An arginine on one of the target's helices brings a positive charge to a site that combines helical surface with exposed strands. The target is a putative bacterial endonuclease, possibly just one domain of it, and the binder is a nanobody of 123 residues.

Target sequence: MFTVYVLHCPSYNKIYIGFTSDLESRLKSHNIFASKGWTIKFRPWVLIYTEEYTSKAEAMKREKNFKGAKGRAEIWNMIKLRKDN

Starting nanobody: QVQLQESGGGLVQAGGSLRLSCAASGRTDRIIYMGWFRQAPGKEREFVTAIMRSEGYANYADSVKGRFTISRDNAKNTAYLQMNSLKPEDTAVYYCAGGAYGNWRKAESYDYWGQGTQVTVSS

Computed backbone of the complex, before any changes:
């Protein structure tokens, strides 16, 4: 099973979109254990959205589409609604 | 507040088709994705399909892939579910739902629900 996920960093107001076969491990890497990469600069990260796929190919395609202009706009709308609630 | 109203349910013979509509009104800016769930007698409510309203990306339960198609018309704040090659096991109350975050395959992630429309597929 593969998870497409969206993270939000409230402190720097950044988003990150990825996919993984092990969401718990990946979240710990982003927030705690990784020593390199872009996401360590903006800790802590909050998980705000997920989608599950049985196919890696579907998850990869969805991640790519989600990173496009329309997908990012939807994510920012999610963040706005989450904040208002 | 958001109001969701389903229409298009009914009785159809196996192999037939139906088209469901879900019209959203009120604070529709609160809905990022719209979905359909169904509940057959004695079973738990299950995910059927969902669509992201802005980008139009859709997701389907394995049991309906290739037979059902979700679409939306944002000018009308309406989602549609085209159901083809219907089977008796598709018999259920179909619920439209709207949500914004969490996981669109999970009923718990949906904040707004319609009243449901009955779909009955006779053999």
């Amino acid at each position: 099973m593969f998870t497409v996920y969206v993270l939000h960093c409230p402190s720097y107001n950044k988003i990150y979109i990825g996919f993984t076969s092990d969401l718990e491990s990946r979240l710990k890497s982003h927030n705690i254990f990784a020593s390199k990469g872009w996401t360590i600069k903006f800790r802590p990260w909050v998980l705000i959205y997920t989608e599950e796929y049985t196919s890696k190919a579907e998850a990869m395609k969805r991640e790519k589409n989600f990173k496009g202009a329309k997908g990012r706009a939807e994510i920012w709308n999610m963040i706005k609604l989450r904040k208002d609630n | 507040q958001v109001q969701l109203q389903e229409s298009g349910g009914g009785l159809v013979q196996a192999g037939g088709s139906l088209r469901l509509s879900c019209a959203a009104s009120g604070r529709t800016d609160r809905i990022i994705y719209m979905g359909w769930f169904r509940q057959a007698p004695g079973k738990e409510r299950e995910f059927v399909t969902a669509i992201m309203r802005s980008e139009g990306y859709a997701n389907y339960a394995d049991s309906v892939k290739g037979r059902f198609t979700i679409s939306r018309d944002n000018a009308k704040n309406t989602a549609y579910l085209q159901m083809n090659s219907l089977k008796p096991e598709d018999t259920a109350v179909y619920y439209c739902a709207g949500g914004a975050y969490g996981n669109w395959r999970k009923a718990e992630s949906y904040d707004y629900w319609g009243q449901g429309t009955q779909v009955t597929v006779s053999s």

Every structure and outcome here comes from computation, not measurement. Residues are numbered sequentially along each chain, not by an antibody scheme.

The arginine is the target's Arg62, which the nanobody meets with its CDR2 loop. CDR1 lies mainly along the target helix bearing Glu74, Met78 and Leu81, while CDR3 reaches the strand region from Ile48 to Glu52. Each variant is made from the current lead, initially the starting nanobody, and compared with it.

## Variant 1

The binder's Asp29, in CDR1, only grazes the target's Leu81. What follows from changing aspartate 29 to tryptophan?

Result: Computed binding goes down, and the complex can no longer be modelled with confidence. So slight an original contact does not explain the loss. The lead stays.

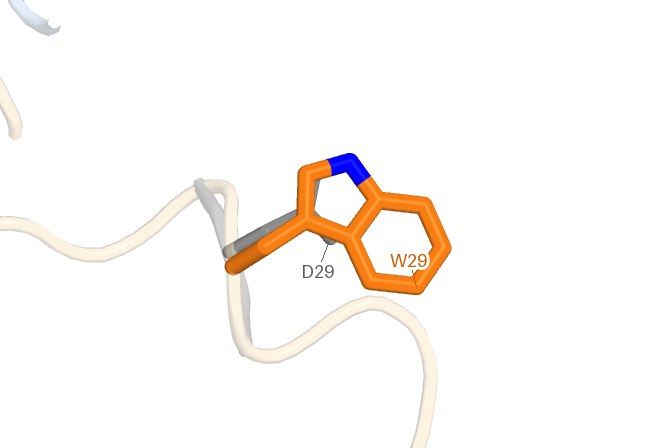
Aspartate 29 to tryptophan, with no target residue near enough to draw; close-ups show old side chains in gray, new ones in orange and target residues in blue. In every panel, a dashed line is a polar contact in that particular model; a bond that most other predictions lack is treated as absent in the text.

## Variant 2

In CDR2, Glu55 forms a salt bridge with the target's Arg62, rests against Lys70 and makes a backbone hydrogen bond to Glu74, despite their like charges. In CDR3, Gly102 pairs backbone to backbone with the target's Ile48 and Thr50. How does glutamate 55 to aspartate fare alongside glycine 102 to alanine?

Result: Computed binding goes down, with no reliable placement of the nanobody. Shortening the acid or crowding the backbone pairing could be responsible. Neither substitution is kept.

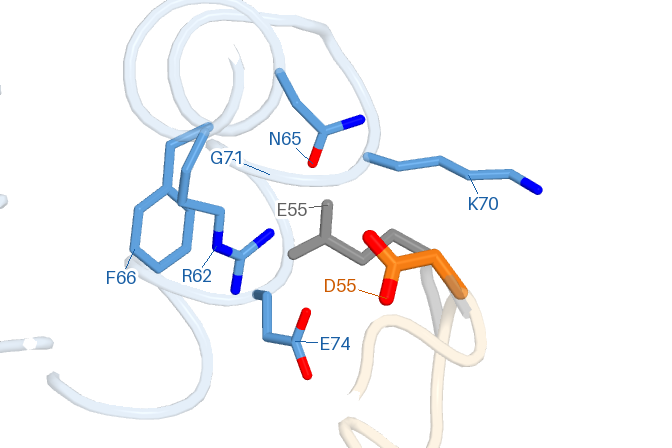
Glutamate 55 to aspartate, near the target's Arg62, Lys70 and Glu74.

## Variant 3

Also in CDR2, Ser54 lies against the target's Glu74, while Tyr57 hydrogen-bonds to the target's Tyr53 and leans on Arg62. What do serine 54 to isoleucine and tyrosine 57 to leucine do together?

Result: The pair sends computed binding down and leaves the binding mode uncertain. Leucine cannot supply tyrosine's side-chain hydrogen bond, but either substitution may be at fault, and both are dropped.

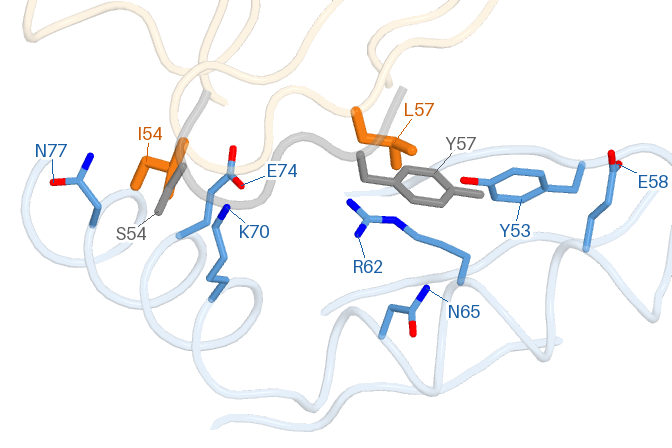
Serine 54 to isoleucine and tyrosine 57 to leucine, near the target's Tyr53, Arg62 and Glu74.

## Variant 4

Ser54 still sits by the target's Glu74, and Tyr57 by its Tyr53 and Arg62. What about serine 54 to glycine with tyrosine 57 to histidine?

Result: Computed binding goes up sharply, making this the current lead. Gly54 makes a backbone hydrogen bond to the target's Glu74, and His57 keeps both of tyrosine's interactions. The binder's Met52 and Tyr101 now reach the target's Met78, and its Trp104 reaches Tyr49. Smaller residues may let the nanobody settle more snugly, though this variant cannot divide the credit.

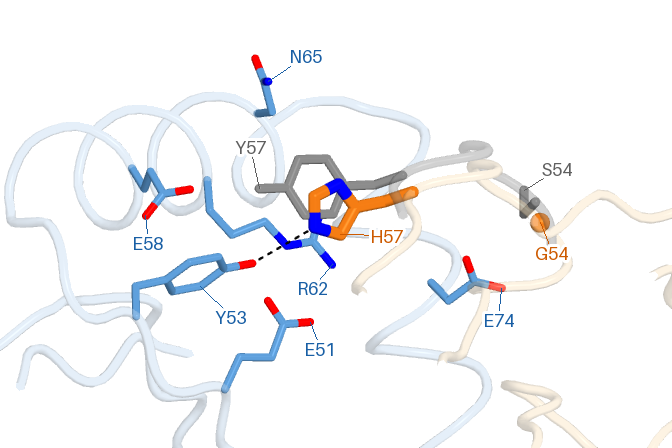
Tyrosine 57 to histidine and serine 54 to glycine, near the target's Tyr53, Arg62 and Glu74.

## Variant 5

Gly54 bonds to the target's Glu74 through the backbone, and His57 engages Tyr53 and Arg62. Where do glycine 54 to lysine and histidine 57 to phenylalanine take the design?

Result: Computed binding goes down, so the lead holds. Lys54 keeps the backbone bond and adds contact with the target's Glu74 and Asn77. Phe57 stays against Arg62 but cannot hydrogen-bond to Tyr53, and the binder's Met52 leaves the target's Met78. These losses may outweigh the gains.

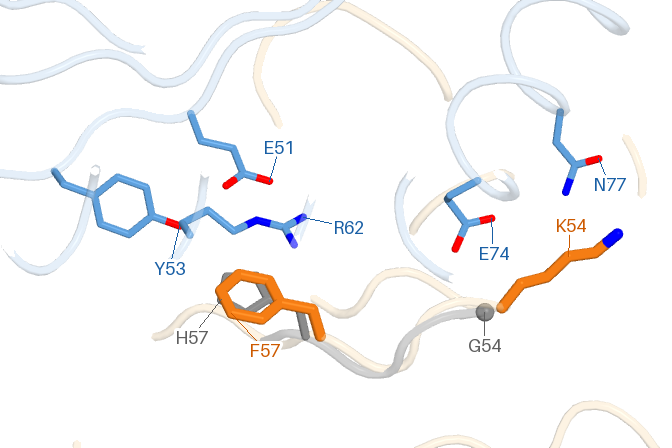
Histidine 57 to phenylalanine and glycine 54 to lysine, near the target's Tyr53, Arg62, Glu74 and Asn77.

## Variant 6

Ile32 in CDR1 nestles against the target's Glu74, Asn77, Met78 and Leu81. What is the effect of isoleucine 32 to threonine?

Result: Computed binding is essentially level, and isoleucine stays. Thr32 retains only the target's Asn77 and Met78. A new salt bridge from the binder's Arg30 to the target's Asp84 may compensate, while the binder's Ala100 replaces Tyr101 against Leu81.

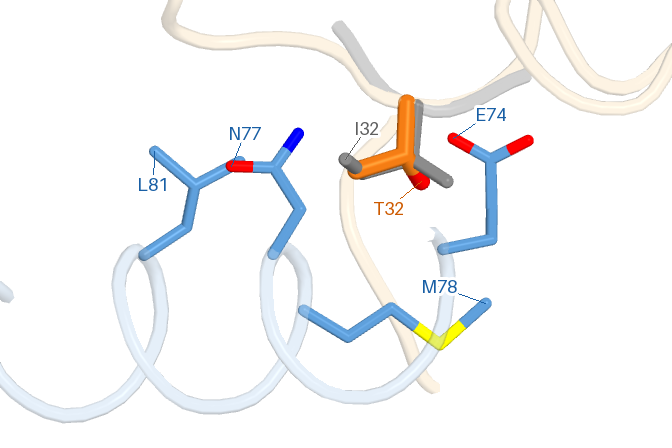
Isoleucine 32 to threonine, beside the target's Glu74, Asn77, Met78 and Leu81.

## Variant 7

In CDR1, Arg30 brushes the target's Leu81 and Asn85, and Tyr33 rests on the target's Tyr49. What comes of arginine 30 to glycine with tyrosine 33 to lysine?

Result: Computed binding goes down steeply, and no dependable complex emerges. Glycine may loosen the loop, or charged lysine may be a poor partner for the target's aromatic ring. The pair is discarded.

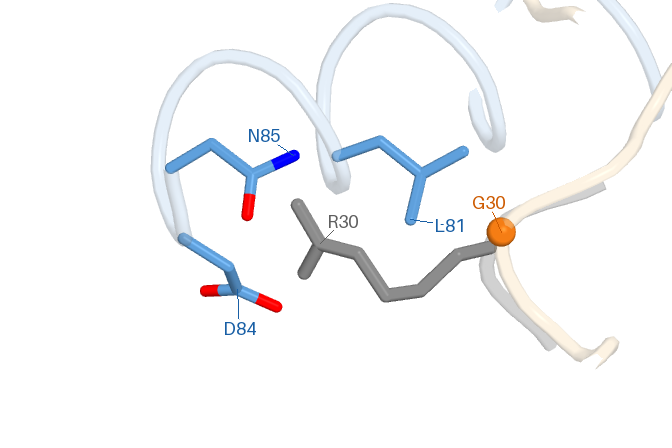
Arginine 30 to glycine, near the target's Leu81, Asp84 and Asn85.

## Variant 8

Asn103 in CDR3 hydrogen-bonds to the target's Thr50 and Glu52. How does the design respond to asparagine 103 to threonine?

Result: With threonine, computed binding goes down, so asparagine remains. The bond to the target's Thr50 survives, but the one to Glu52 goes, as does the contact between the binder's Trp104 and the target's Tyr49. Threonine's hydroxyl probably cannot span the partners that the longer amide reaches.

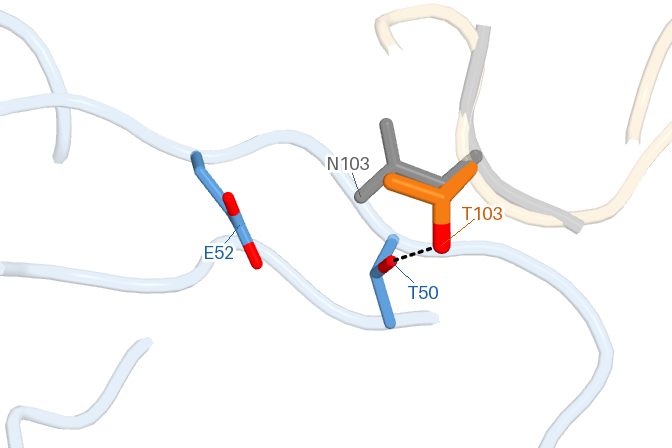
Asparagine 103 to threonine, with the target's Thr50 and Glu52.

## Variant 9

Arg30 skims the target's Leu81 and Asn85, while Tyr33 covers Tyr49. What happens with arginine 30 to methionine and tyrosine 33 to leucine?

Result: Computed binding goes down and the lead is retained. Met30 settles against the target's Leu81, and Leu33 still meets Tyr49. However, the binder's Met52 trades the target's Glu74 and Met78 for Phe66, suggesting a shift in fit that the added hydrophobic contact does not repay.

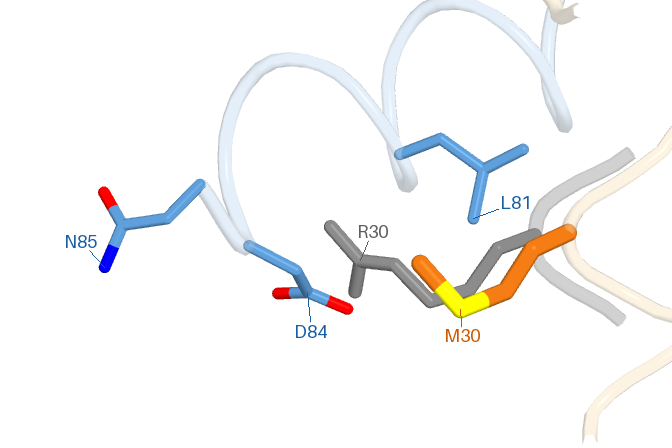
Arginine 30 to methionine, near the target's Leu81, Asp84 and Asn85.

## Variant 10

Gly102 joins the CDR3 backbone to that of the target's Ile48 and Thr50. What does glycine 102 to valine do on its own?

Result: Computed binding goes a long way down, and the nanobody has no convincing position. Backbones must approach closely to pair, so a side chain here probably collides with the strand or distorts the loop. Glycine stays.

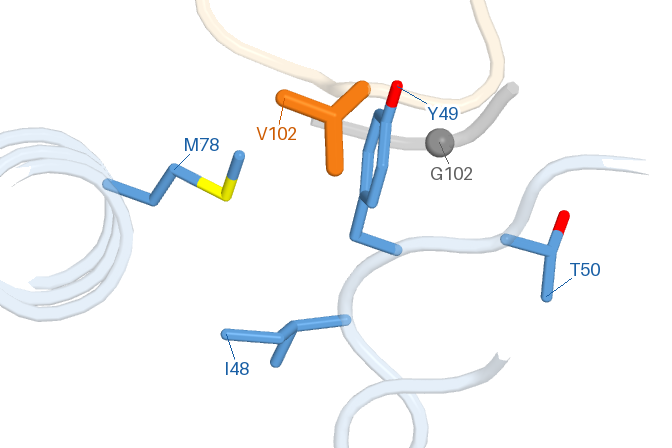
Glycine 102 to valine, laid onto the earlier design's pose beside the target's Ile48, Tyr49, Thr50 and Met78.

## Variant 11

Glu55 links the target's Arg62, Lys70 and Glu74. What is the outcome of glutamate 55 to aspartate alone?

Result: Computed binding goes down, and glutamate is kept. Asp55 preserves the salt bridge and the Lys70 contact but loses the backbone bond to the target's Glu74. The binder's Ile32, Met52 and Trp104 also shed contacts. The shorter acid may reach Arg62 only by pulling the nanobody out of position.

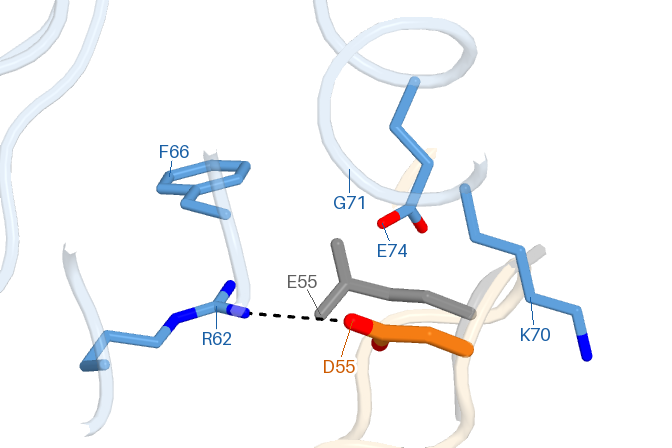
Glutamate 55 to aspartate, among the target's Arg62, Phe66, Lys70 and Glu74.

## Variant 12

His57 hydrogen-bonds to the target's Tyr53 and lies against Arg62. What follows from histidine 57 to tyrosine, which restores the starting residue?

Result: The reversal takes computed binding down, so histidine stays. Tyr57 touches the target's Arg62 but misses the bond to Tyr53 that it made in the starting design. With Gly54 present, the smaller ring seems to fit better, which suggests histidine contributed to the gain in variant 4.

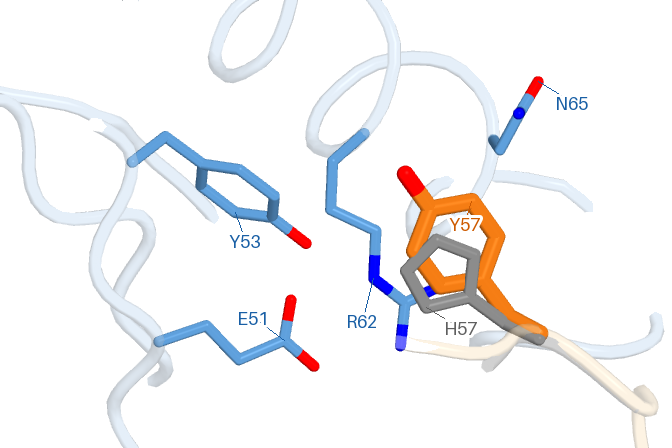
Histidine 57 to tyrosine, near the target's Glu51, Tyr53 and Arg62.

## Variant 13

Asp29 is only marginally in contact with the target's Leu81, whereas Gly102 pairs with Ile48 and Thr50. How do aspartate 29 to isoleucine and glycine 102 to serine perform?

Result: Computed binding goes down heavily, without a trustworthy model of the complex. Even serine may crowd the strand, but substituting position 29 has also unsettled the model before, so the cause is ambiguous. Neither is carried forward.

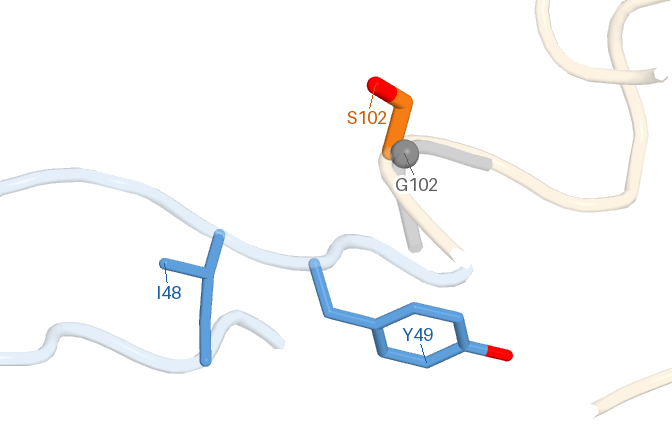
Glycine 102 to serine, beside the target's Ile48 and Tyr49.

## Variant 14

Trp104 in CDR3 lies across the target's Tyr49 and Glu51. What does tryptophan 104 to arginine bring?

Result: Computed binding goes up, and this becomes the current lead. Arg104 forms a salt bridge with the target's Glu51 and a hydrogen bond to Tyr49, while the binder's Tyr101 bonds to the backbone of the target's Met78. Charge pairing probably outweighs both the nearby positive Arg62 and the lost contacts, which include the bond from the binder's His57 to the target's Tyr53.

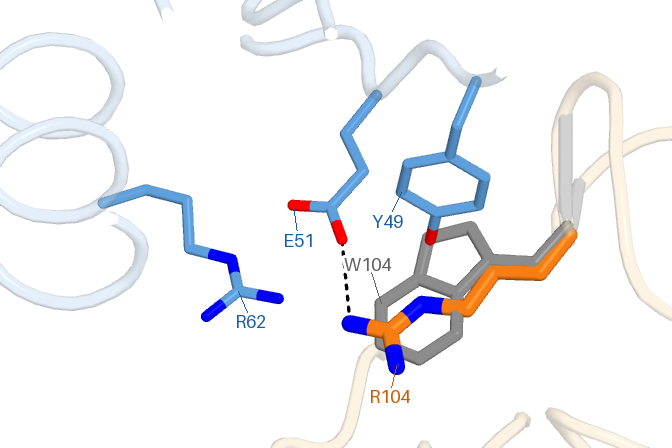
Tryptophan 104 to arginine, with the target's Tyr49, Glu51 and Arg62.

## Variant 15

Glu55 pairs with the target's Arg62 and touches Phe66 and Lys70, but also sits near negatively charged Glu74. What happens on changing glutamate 55 to tyrosine?

Result: Computed binding goes down markedly, leaving the lead in place. Tyr55 contacts the target's Asn65, Lys70 and Glu74 and keeps the backbone bond, but has no salt bridge. Pairing with Arg62 appears to be worth more than relief from the like charge.

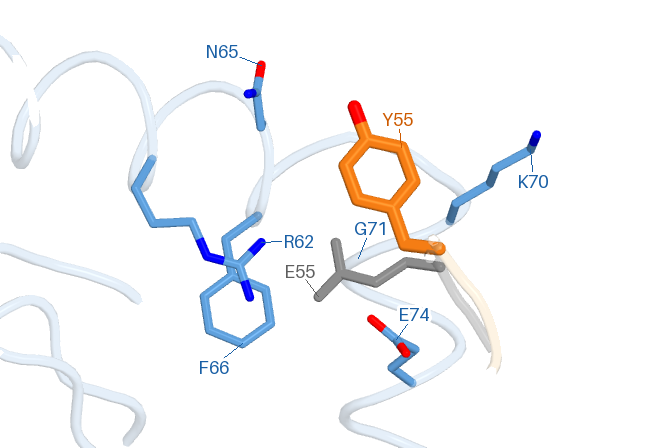
Glutamate 55 to tyrosine, among the target's Arg62, Asn65, Lys70 and Glu74.

## Variant 16

The binder's Glu55 forms a salt bridge with the target's Arg62, and its Arg104 does so with Glu51. How does glutamate 55 to aspartate combine with arginine 104 to tyrosine?

Result: Together they drive computed binding far down, and both are dropped. Asp55 keeps its salt bridge but again loses the backbone bond to the target's Glu74. Tyr104 merely touches Glu51, with no charge pairing or bond to Tyr49. Both probably cost something, and the returning bond between the binder's His57 and the target's Tyr53 is not enough to compensate.

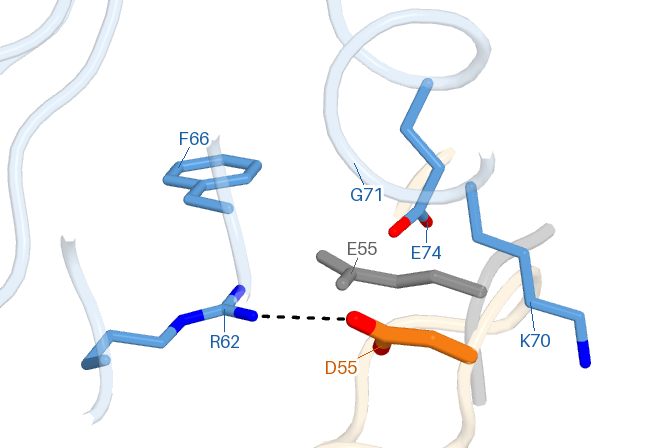
Glutamate 55 to aspartate, near the target's Arg62, Phe66, Lys70 and Glu74.

## Variant 17

Gly54 makes a backbone bond to the target's Glu74, and Gly102 to Ile48 and Thr50. What results from glycine 54 to tryptophan with glycine 102 to leucine?

Result: There is a large step down in computed binding, and the docked arrangement is unreliable. Crowding at position 102 would fit the earlier variants, so little can be concluded about tryptophan. The lead stands.

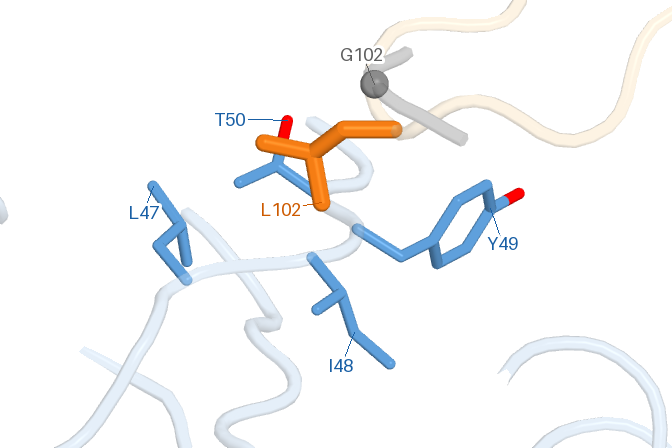
Glycine 102 to leucine, laid onto the earlier design's pose beside the target's Leu47, Ile48, Tyr49 and Thr50.

## Variant 18

Gly54 holds its backbone bond to the target's Glu74, while Ala100 in CDR3 lightly touches Met78 and Leu81. What do glycine 54 to leucine and alanine 100 to valine yield?

Result: Computed binding goes up, and both substitutions are kept. Leu54 preserves the backbone bond and lies against the target's Ala73 and Glu74, while Val100 meets Leu81 more fully. Both plausibly bury more helix surface, although neither is tested alone.

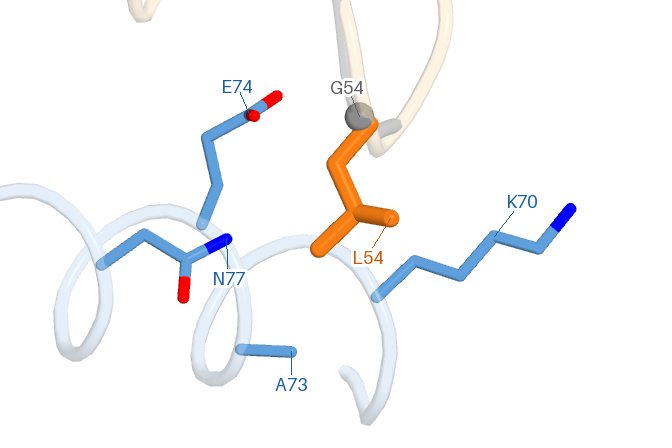
Glycine 54 to leucine, beside the target's Lys70, Ala73, Glu74 and Asn77.

## What the target wants

Variant 18 is the best design overall, with a confidently modelled interface and computed binding far above the start. It carries serine 54 to leucine (by way of glycine), tyrosine 57 to histidine, alanine 100 to valine and tryptophan 104 to arginine.

Final nanobody: QVQLQESGGGLVQAGGSLRLSCAASGRTDRIIYMGWFRQAPGKEREFVTAIMRLEGHANYADSVKGRFTISRDNAKNTAYLQMNSLKPEDTAVYYCAGGVYGNRRKAESYDYWGQGTQVTVSS

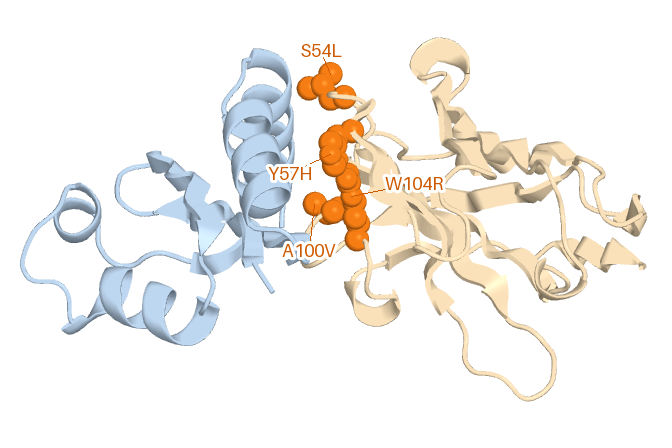
The whole final complex, with the target in pale blue, the binder in pale orange and side chains that differ from the start as orange spheres.

Along the target's strands, the predictions favor a binder with glycine at 102 for backbone pairing with Ile48 and Thr50, asparagine at 103 to reach Thr50 and Glu52, and arginine at 104 opposite Glu51. At the target's Arg62, they favor glutamate at binder position 55 and histidine at 57.

Along the target helix from Ala73 to Leu81, they favor leucine at binder position 54 together with valine at 100, while position 32 accepts isoleucine or threonine. The binder's Asp29, Arg30 and Tyr33 are best left alone on this evidence, though the last two are only ever changed together.

The predictions argue against shortening or neutralizing the acid at 55, trading the arginine at 104 for an aromatic ring, and placing a side chain at 102, where every variant tried loses a reliably modelled complex.